# Shaping a minibinder against a Paenibacillus SRPBCC protein

The target is an SRPBCC domain-containing protein from Paenibacillus, possibly just one domain of it, and the binder is an 83-residue helical miniprotein. Every structure and binding effect here is computed, and none is measured.

Target sequence: MFKKKEAPALKSKIKGNVLLVERVFDAPRELVFQAYSEAEHLVKWWGPAGWSLKACNVDFRAGGAWHYCLEASDEQTRSWGKSVYRDISVPDKIVYGDYVSDEDGSVNEDRVIIVTLAFAEEKGKTKLINRAEFVSSGALKRTVELGLVGGISQTWDRLAQYLRGIQTS

Starting design: MDEETREELRELLVYAEREIERLEREGRDDGDDARKLYELRILRKFARWALDGIDDDELEDIAMSRFPLPAAVVRAIQRILGR

The binder lays helices 2 and 3 against the target helix carrying R142, E145 and L146, with acidic side chains facing target R111 and R142. The loop after helix 3 reaches among the target's aromatic residues W46, W51 and Y68, and helix 4 meets the edge formed by target D74, T77 and R78. Each design is compared with the baseline, the best design up to that point.

## 1. Y38Q + F67L

Binder Y38, in helix 2, hydrogen-bonds to the backbone of target G147, while loop residue F67 rests against target W46, L148 and I152. With both replaced, predicted affinity is about the same, and the baseline stays. Neither Q38 nor L67 holds a steady contact, so the contacts do not explain why the pair costs so little.

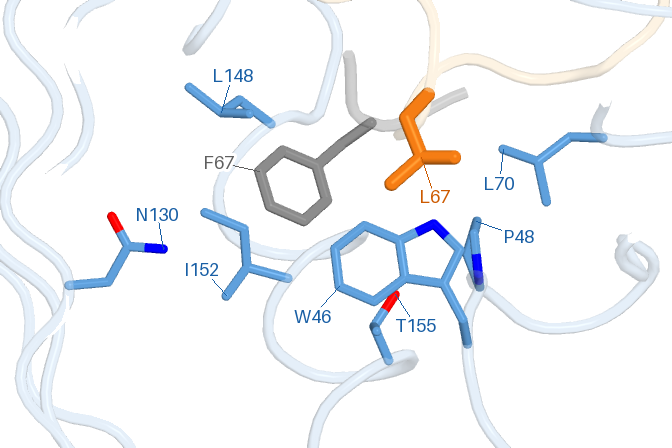
F67L near target W46, L148 and I152, with the old side chain gray, the new one orange and target residues blue. Only one of the repeated predictions is pictured each time, with dashes for its possible hydrogen bonds; the discussion ignores those that don't recur across predictions.

## 2. D57L + Q78E

D57 in binder helix 3 forms a salt bridge with target R111, and Q78 in helix 4 hydrogen-bonds to the backbone of target R78. This design is predicted to bind worse and is dropped. L57 only grazes R111, E78 has no steady partner, and binder E60 and V74 lose contacts with target R111 and W51. Leucine cannot pair with a charge and glutamate cannot donate a hydrogen bond, so either could be responsible.

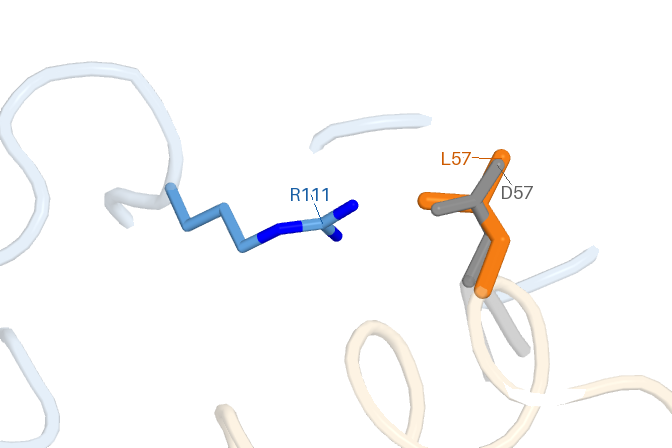
D57L beside target R111.

## 3. I62E + P70I

Binder I62, in helix 3, lies against target L146; loop residue P70 has no steady contact. The result is a large predicted loss, and neither replacement is kept. The binder can no longer be placed reliably, leaving no new contacts to read. A carboxylate beside leucine is a plausible cause, but removing the proline could also disturb the loop.

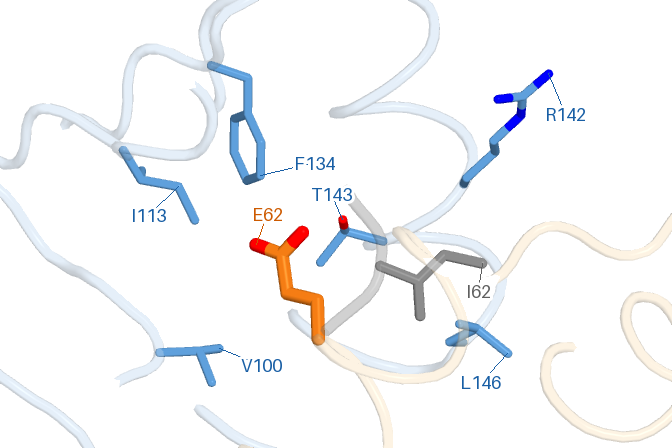
I62E with target R142, T143 and L146 among the surrounding residues.

## 4. R75Q

R75 in binder helix 4 makes a salt bridge with target D74 and both touches and hydrogen-bonds to target T77. Predicted binding is essentially unchanged, so arginine stays. Q75 retains only the packing against T77, suggesting that the polar bonds at this edge add little, perhaps because water competes for them.

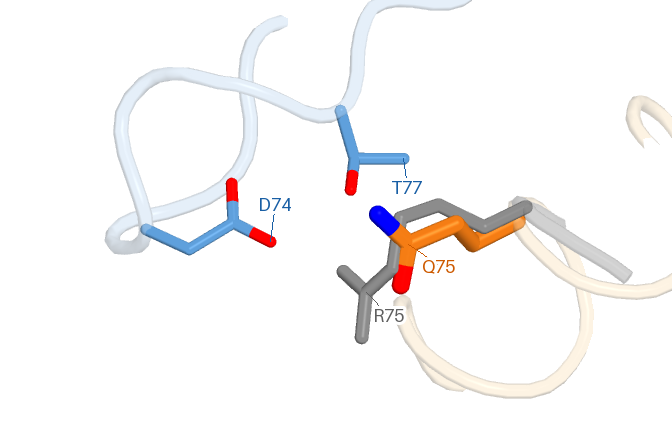
R75Q next to target D74 and T77.

## 5. R35Q + K45R

Both positions are in binder helix 2. R35 just brushes target A49, while K45 hydrogen-bonds to the backbone of target E145 and lies against E145 and L146. Predicted affinity is higher, and this design becomes the baseline. Q35 finds a hydrogen bond to target Q154, R45 preserves the backbone bond, and binder D61 picks up target V135. The new glutamine pairing is an attractive explanation, though neither replacement is tested alone.

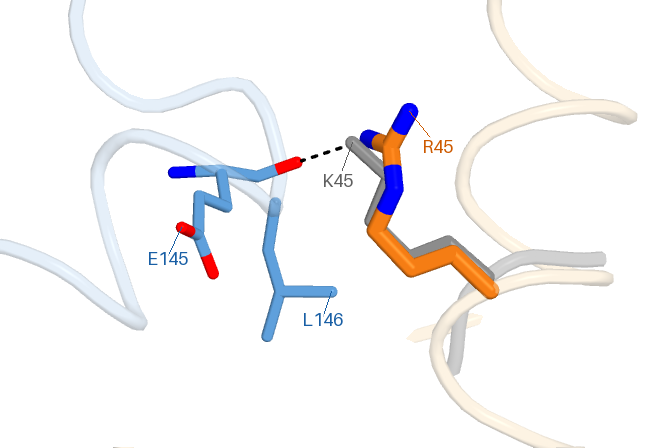
K45R alongside target E145 and L146.

## 6. R45Q + Q78A

Binder R45 and Q78 hydrogen-bond to the target backbone, at E145 and R78 respectively. The design comes out about level by the score and is not adopted. Both bonds disappear, and Q45 settles against target L146. Binder Y38 gains contacts with target G147 and G150, while F46 and D61 lose theirs with L146 and V135. The two backbone bonds appear dispensable, at least with this rearrangement.

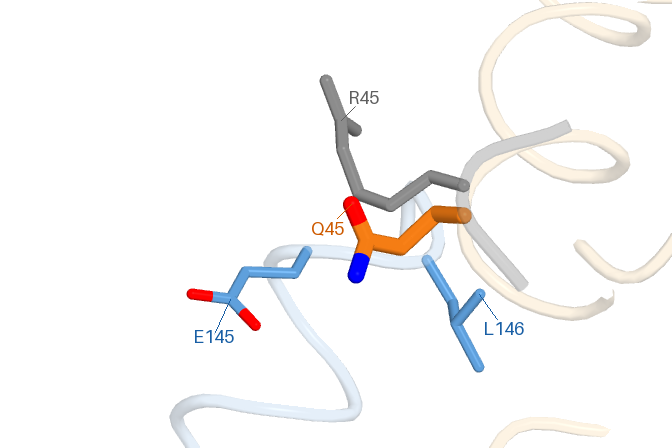
R45Q near target E145 and L146.

## 7. I42Q + W49R

In binder helix 2, I42 touches target L146, and W49 spreads over target R142, E145 and L146. The variant is expected to be a weaker binder, so the baseline holds. Q42 hydrogen-bonds to the L146 backbone and R49 forms a salt bridge with E145. These polar bonds probably fail to repay the lost nonpolar cover over L146, although the cost cannot be divided between the two positions.

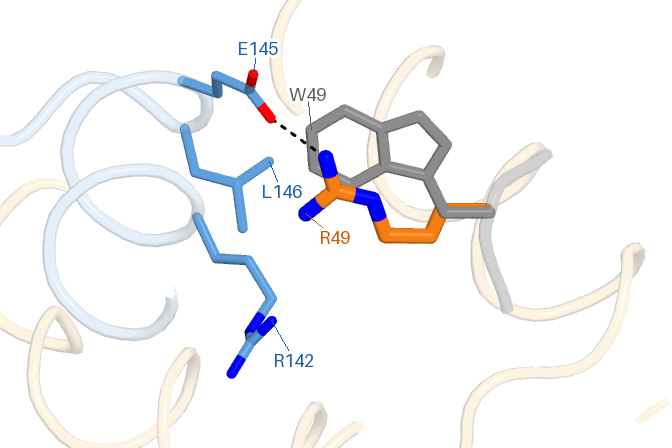
W49R facing target R142, E145 and L146.

## 8. E58R + P68D

Binder E58, in helix 3, forms a salt bridge with target R142, and loop residue P68 sits against target P48, L148 and G151. Together the replacements give a predicted loss and are discarded. R58 brings positive charge close to R142, while D68 loses P48 and puts a carboxylate beside L148 and G151. Repulsion and a charge in nonpolar surroundings are both reasonable suspects.

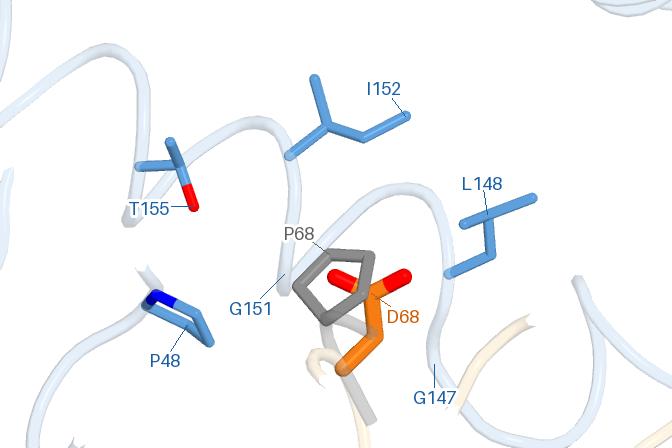
P68D among target P48, L148 and G151.

## 9. Y38W

In the baseline, binder Y38 only skims target G147 and G150. Tryptophan leaves predicted affinity about where it was, and the baseline is unchanged. W38 does lie against both glycines, whose lack of side chains lets a flat ring approach the helix, but that extra contact brings no evident benefit by itself.

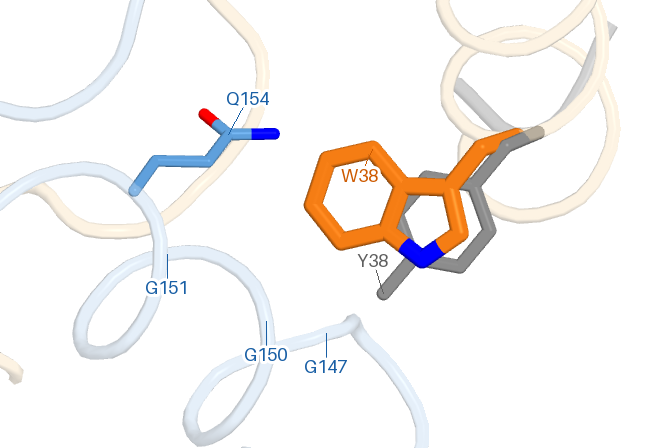
Y38W over target G147 and G150.

## 10. Y38W + R66S

The replacement of binder Y38, which skims the glycines, is now paired with one at loop residue R66, which hydrogen-bonds to target S79 and touches V100. This design is predicted to bind better, and both replacements are carried forward. W38 again covers G147 and G150. S66 hydrogen-bonds to target D98 and, through its backbone, to target Y68. Since Y38W alone made no clear difference, R66S likely drives the gain, perhaps because a small side chain lets the loop seat closely.

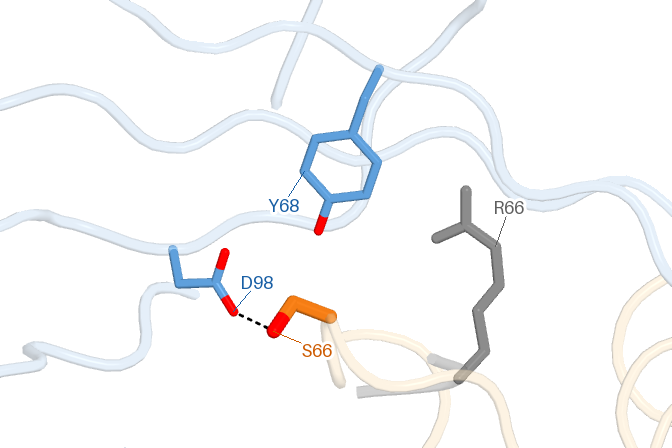
R66S near target Y68 and D98, with the old binder laid onto the new pose.

## 11. S66R + Q78R

Binder S66 is bonded to target Y68 and D98, and binder Q78 to the backbone of target R78. With arginine at both positions, predicted affinity is lower, and the baseline stands. The binder's new R78 keeps the backbone bond. R66 touches target W46 and D98 and hydrogen-bonds to Y96, but loses the serine's bonds. This fits a preference for a small residue at 66, though the added charge at 78 may contribute.

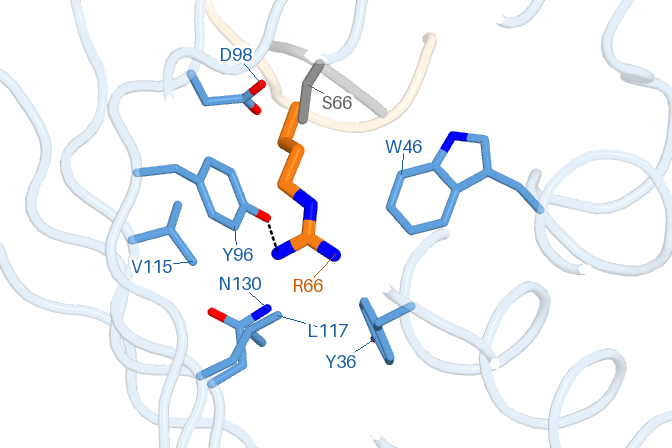
S66R among target W46, Y96 and D98.

## 12. F46H + D61V

F46 in binder helix 2 contacts target L146; D61 in helix 3 forms a salt bridge with target R111 and touches A139. The design is far inferior by the score and is set aside. No dependable binding geometry emerges. Histidine makes a nonpolar contact more polar, and valine removes a charge partner and is less suited to a helix than most nonpolar residues, so either or both could be at fault.

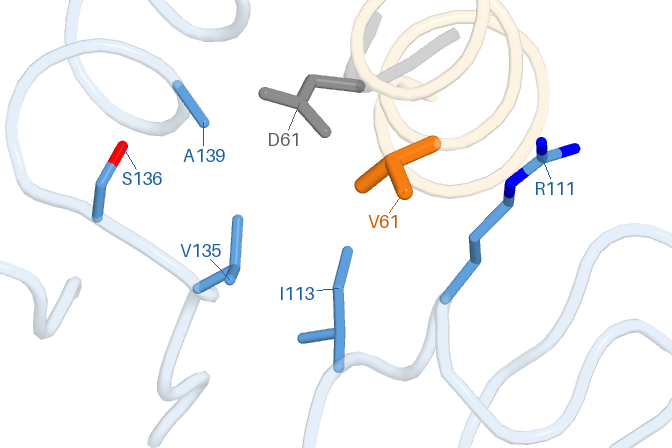
D61V near target R111, V135 and A139.

## 13. L69P

Binder L69, in the loop before helix 4, rests against target L146. Proline here yields a predicted gain and joins the baseline. The L146 contact goes, but the backbone of P69 hydrogen-bonds to target W51. Binder M64 also gains target F134 and T143, and S66 comes against target Y68. Proline restricts backbone rotation, so it probably holds the loop in a shape that suits several neighbours at once.

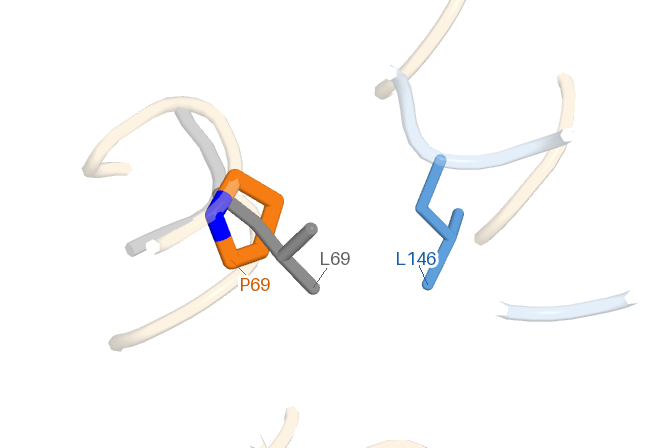
L69P with target L146.

## 14. R45H + F67Y

Binder R45 touches target E145 and bonds to its backbone, while F67 nestles among target W46, L148, I152 and T155. There is no clear change in predicted binding, and neither replacement is retained. H45 still hydrogen-bonds to E145 and Y67 meets the same neighbours as phenylalanine, although binder E58 loses its salt bridge with target R142. Both replacements seem to preserve the roles of the old residues.

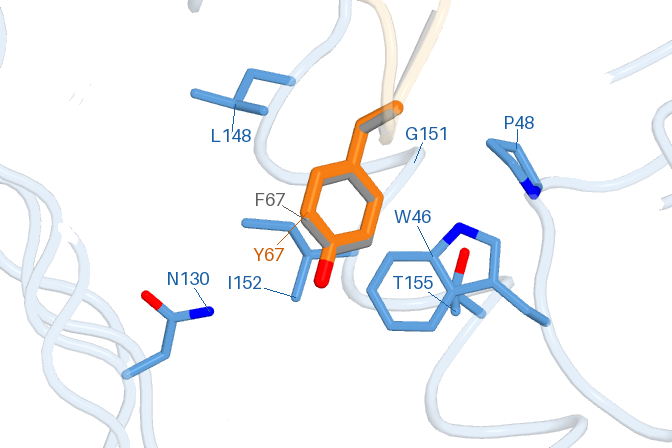
F67Y among target W46, L148, I152 and T155.

## 15. P68T + Q78S

Binder P68 now lies against target P48, W51 and L70, and Q78 still bonds to the backbone of target R78. This pair is predicted to bind worse and is left behind. T68 keeps only W51, S78 has no steady contact, and binder S66 loses its backbone bonds to target W46 and Y68. Because design 6 tolerated losing the Q78 bond, a loosened loop is the likelier explanation.

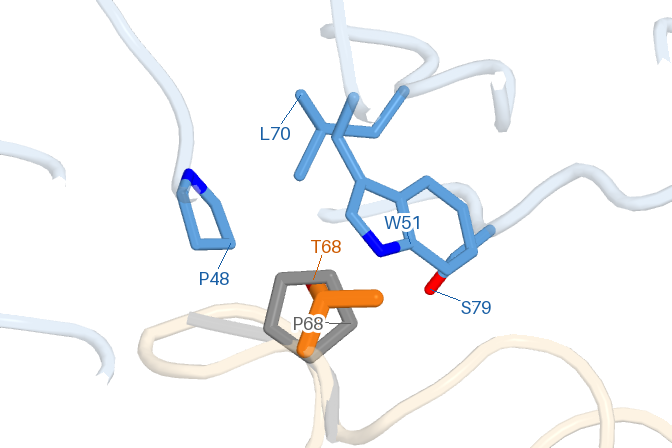
P68T beside target P48, W51 and L70.

## 16. D61E

Binder D61 pairs with target R111 and touches A139. Lengthening it to glutamate leaves the design about equal by the score, so aspartate remains. E61 makes only glancing contact with target R111, V135, S136 and A139, and binder M64 loses target I113 and F134. The salt bridge itself therefore seems nonessential, though the retained negative charge may still help.

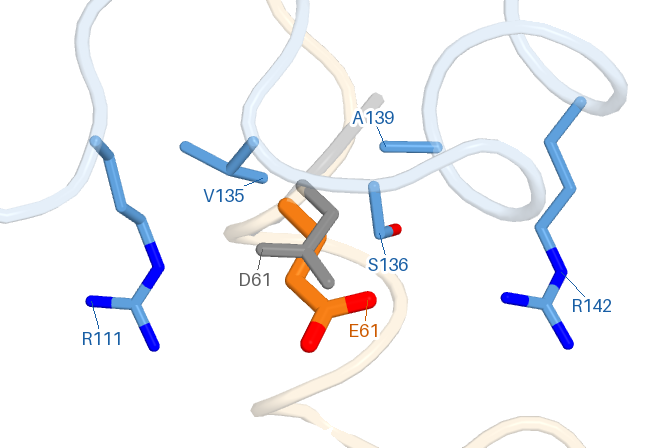
D61E near target R111, V135, S136 and A139.

## 17. W49Q + S65Y

Binder W49 covers target R142, E145 and L146. Loop residue S65 touches target Y68 and V100 and hydrogen-bonds to Y68 and the Y99 backbone. Predicted affinity hardly moves, and the baseline is kept. Q49 scarcely reaches E145, whereas Y65 lies across target D98, Y99, V100 and I113, and binder W38 gains target Q154. New packing may offset the lost tryptophan, or W49 may simply matter less than its size suggests.

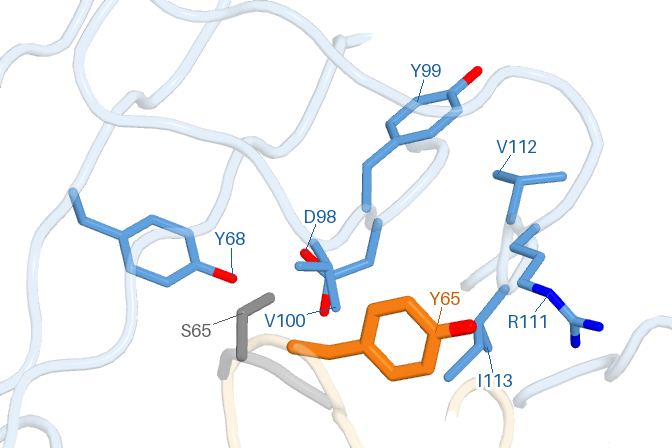
S65Y by target Y68, D98, V100 and I113.

## 18. D57E

Binder D57 forms a salt bridge with target R111. The glutamate variant is expected to bind about as well and is not taken up. E57 keeps the bridge, and binder A71 gains a contact with target W51. The flexible arginine apparently accommodates either length of acid.

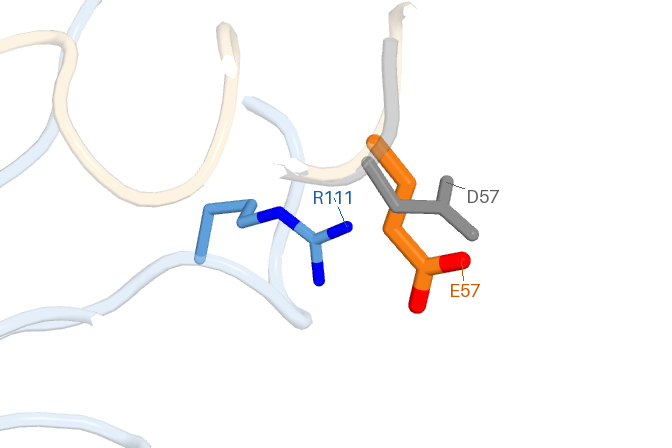
D57E next to target R111.

## The final design and what the target favors

The best design overall is number 13, carrying R35Q + Y38W + K45R + R66S + L69P. It is predicted to bind far better than the start, with a confidently modelled interface.

Final sequence: MDEETREELRELLVYAEREIERLEREGRDDGDDAQKLWELRILRRFARWALDGIDDDELEDIAMSSFPPPAAVVRAIQRILGR

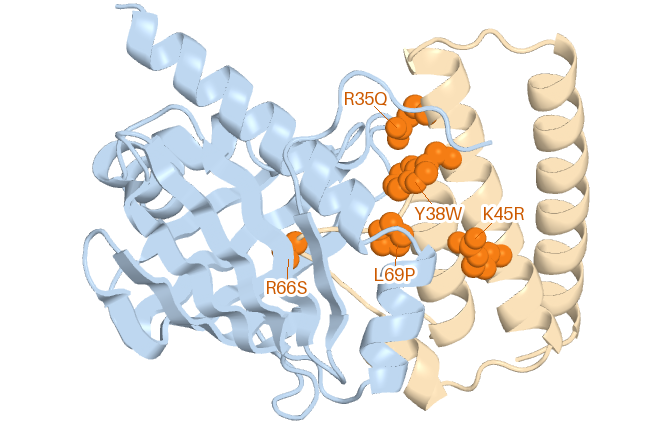
The final complex, with the target pale blue, the binder pale orange and side chains that differ from the start as orange spheres.

The predictions most clearly favor a compact, constrained binder loop from 64 to 69. That means a small serine at 66 to bond with target Y68 and D98, proline at 69 with its backbone bonded to target W51, and probably proline at 68 against target P48, W51 and L70. Binder M64 and F67 supply nonpolar contacts, although 67 tolerates tyrosine or leucine in the pairs tried.

On the helices, the predictions favor nonpolar side chains at binder 42, 46 and 62 around target L146, and acids at 57, 58 and 61 facing target R111 and R142. Either acid serves at 57 or 61. The evidence for these needs comes largely from paired replacements, so it supports the pattern more firmly than any single position. Glutamine at 35, facing target Q154, may also help, while binder 38, 45, 75 and possibly 49 and 78 allow more freedom.

The things to avoid are arginine at binder 66, removal of P68, polar or charged side chains at 42, 46 and 62, and nonpolar or positive residues in place of the acids facing the target's arginines.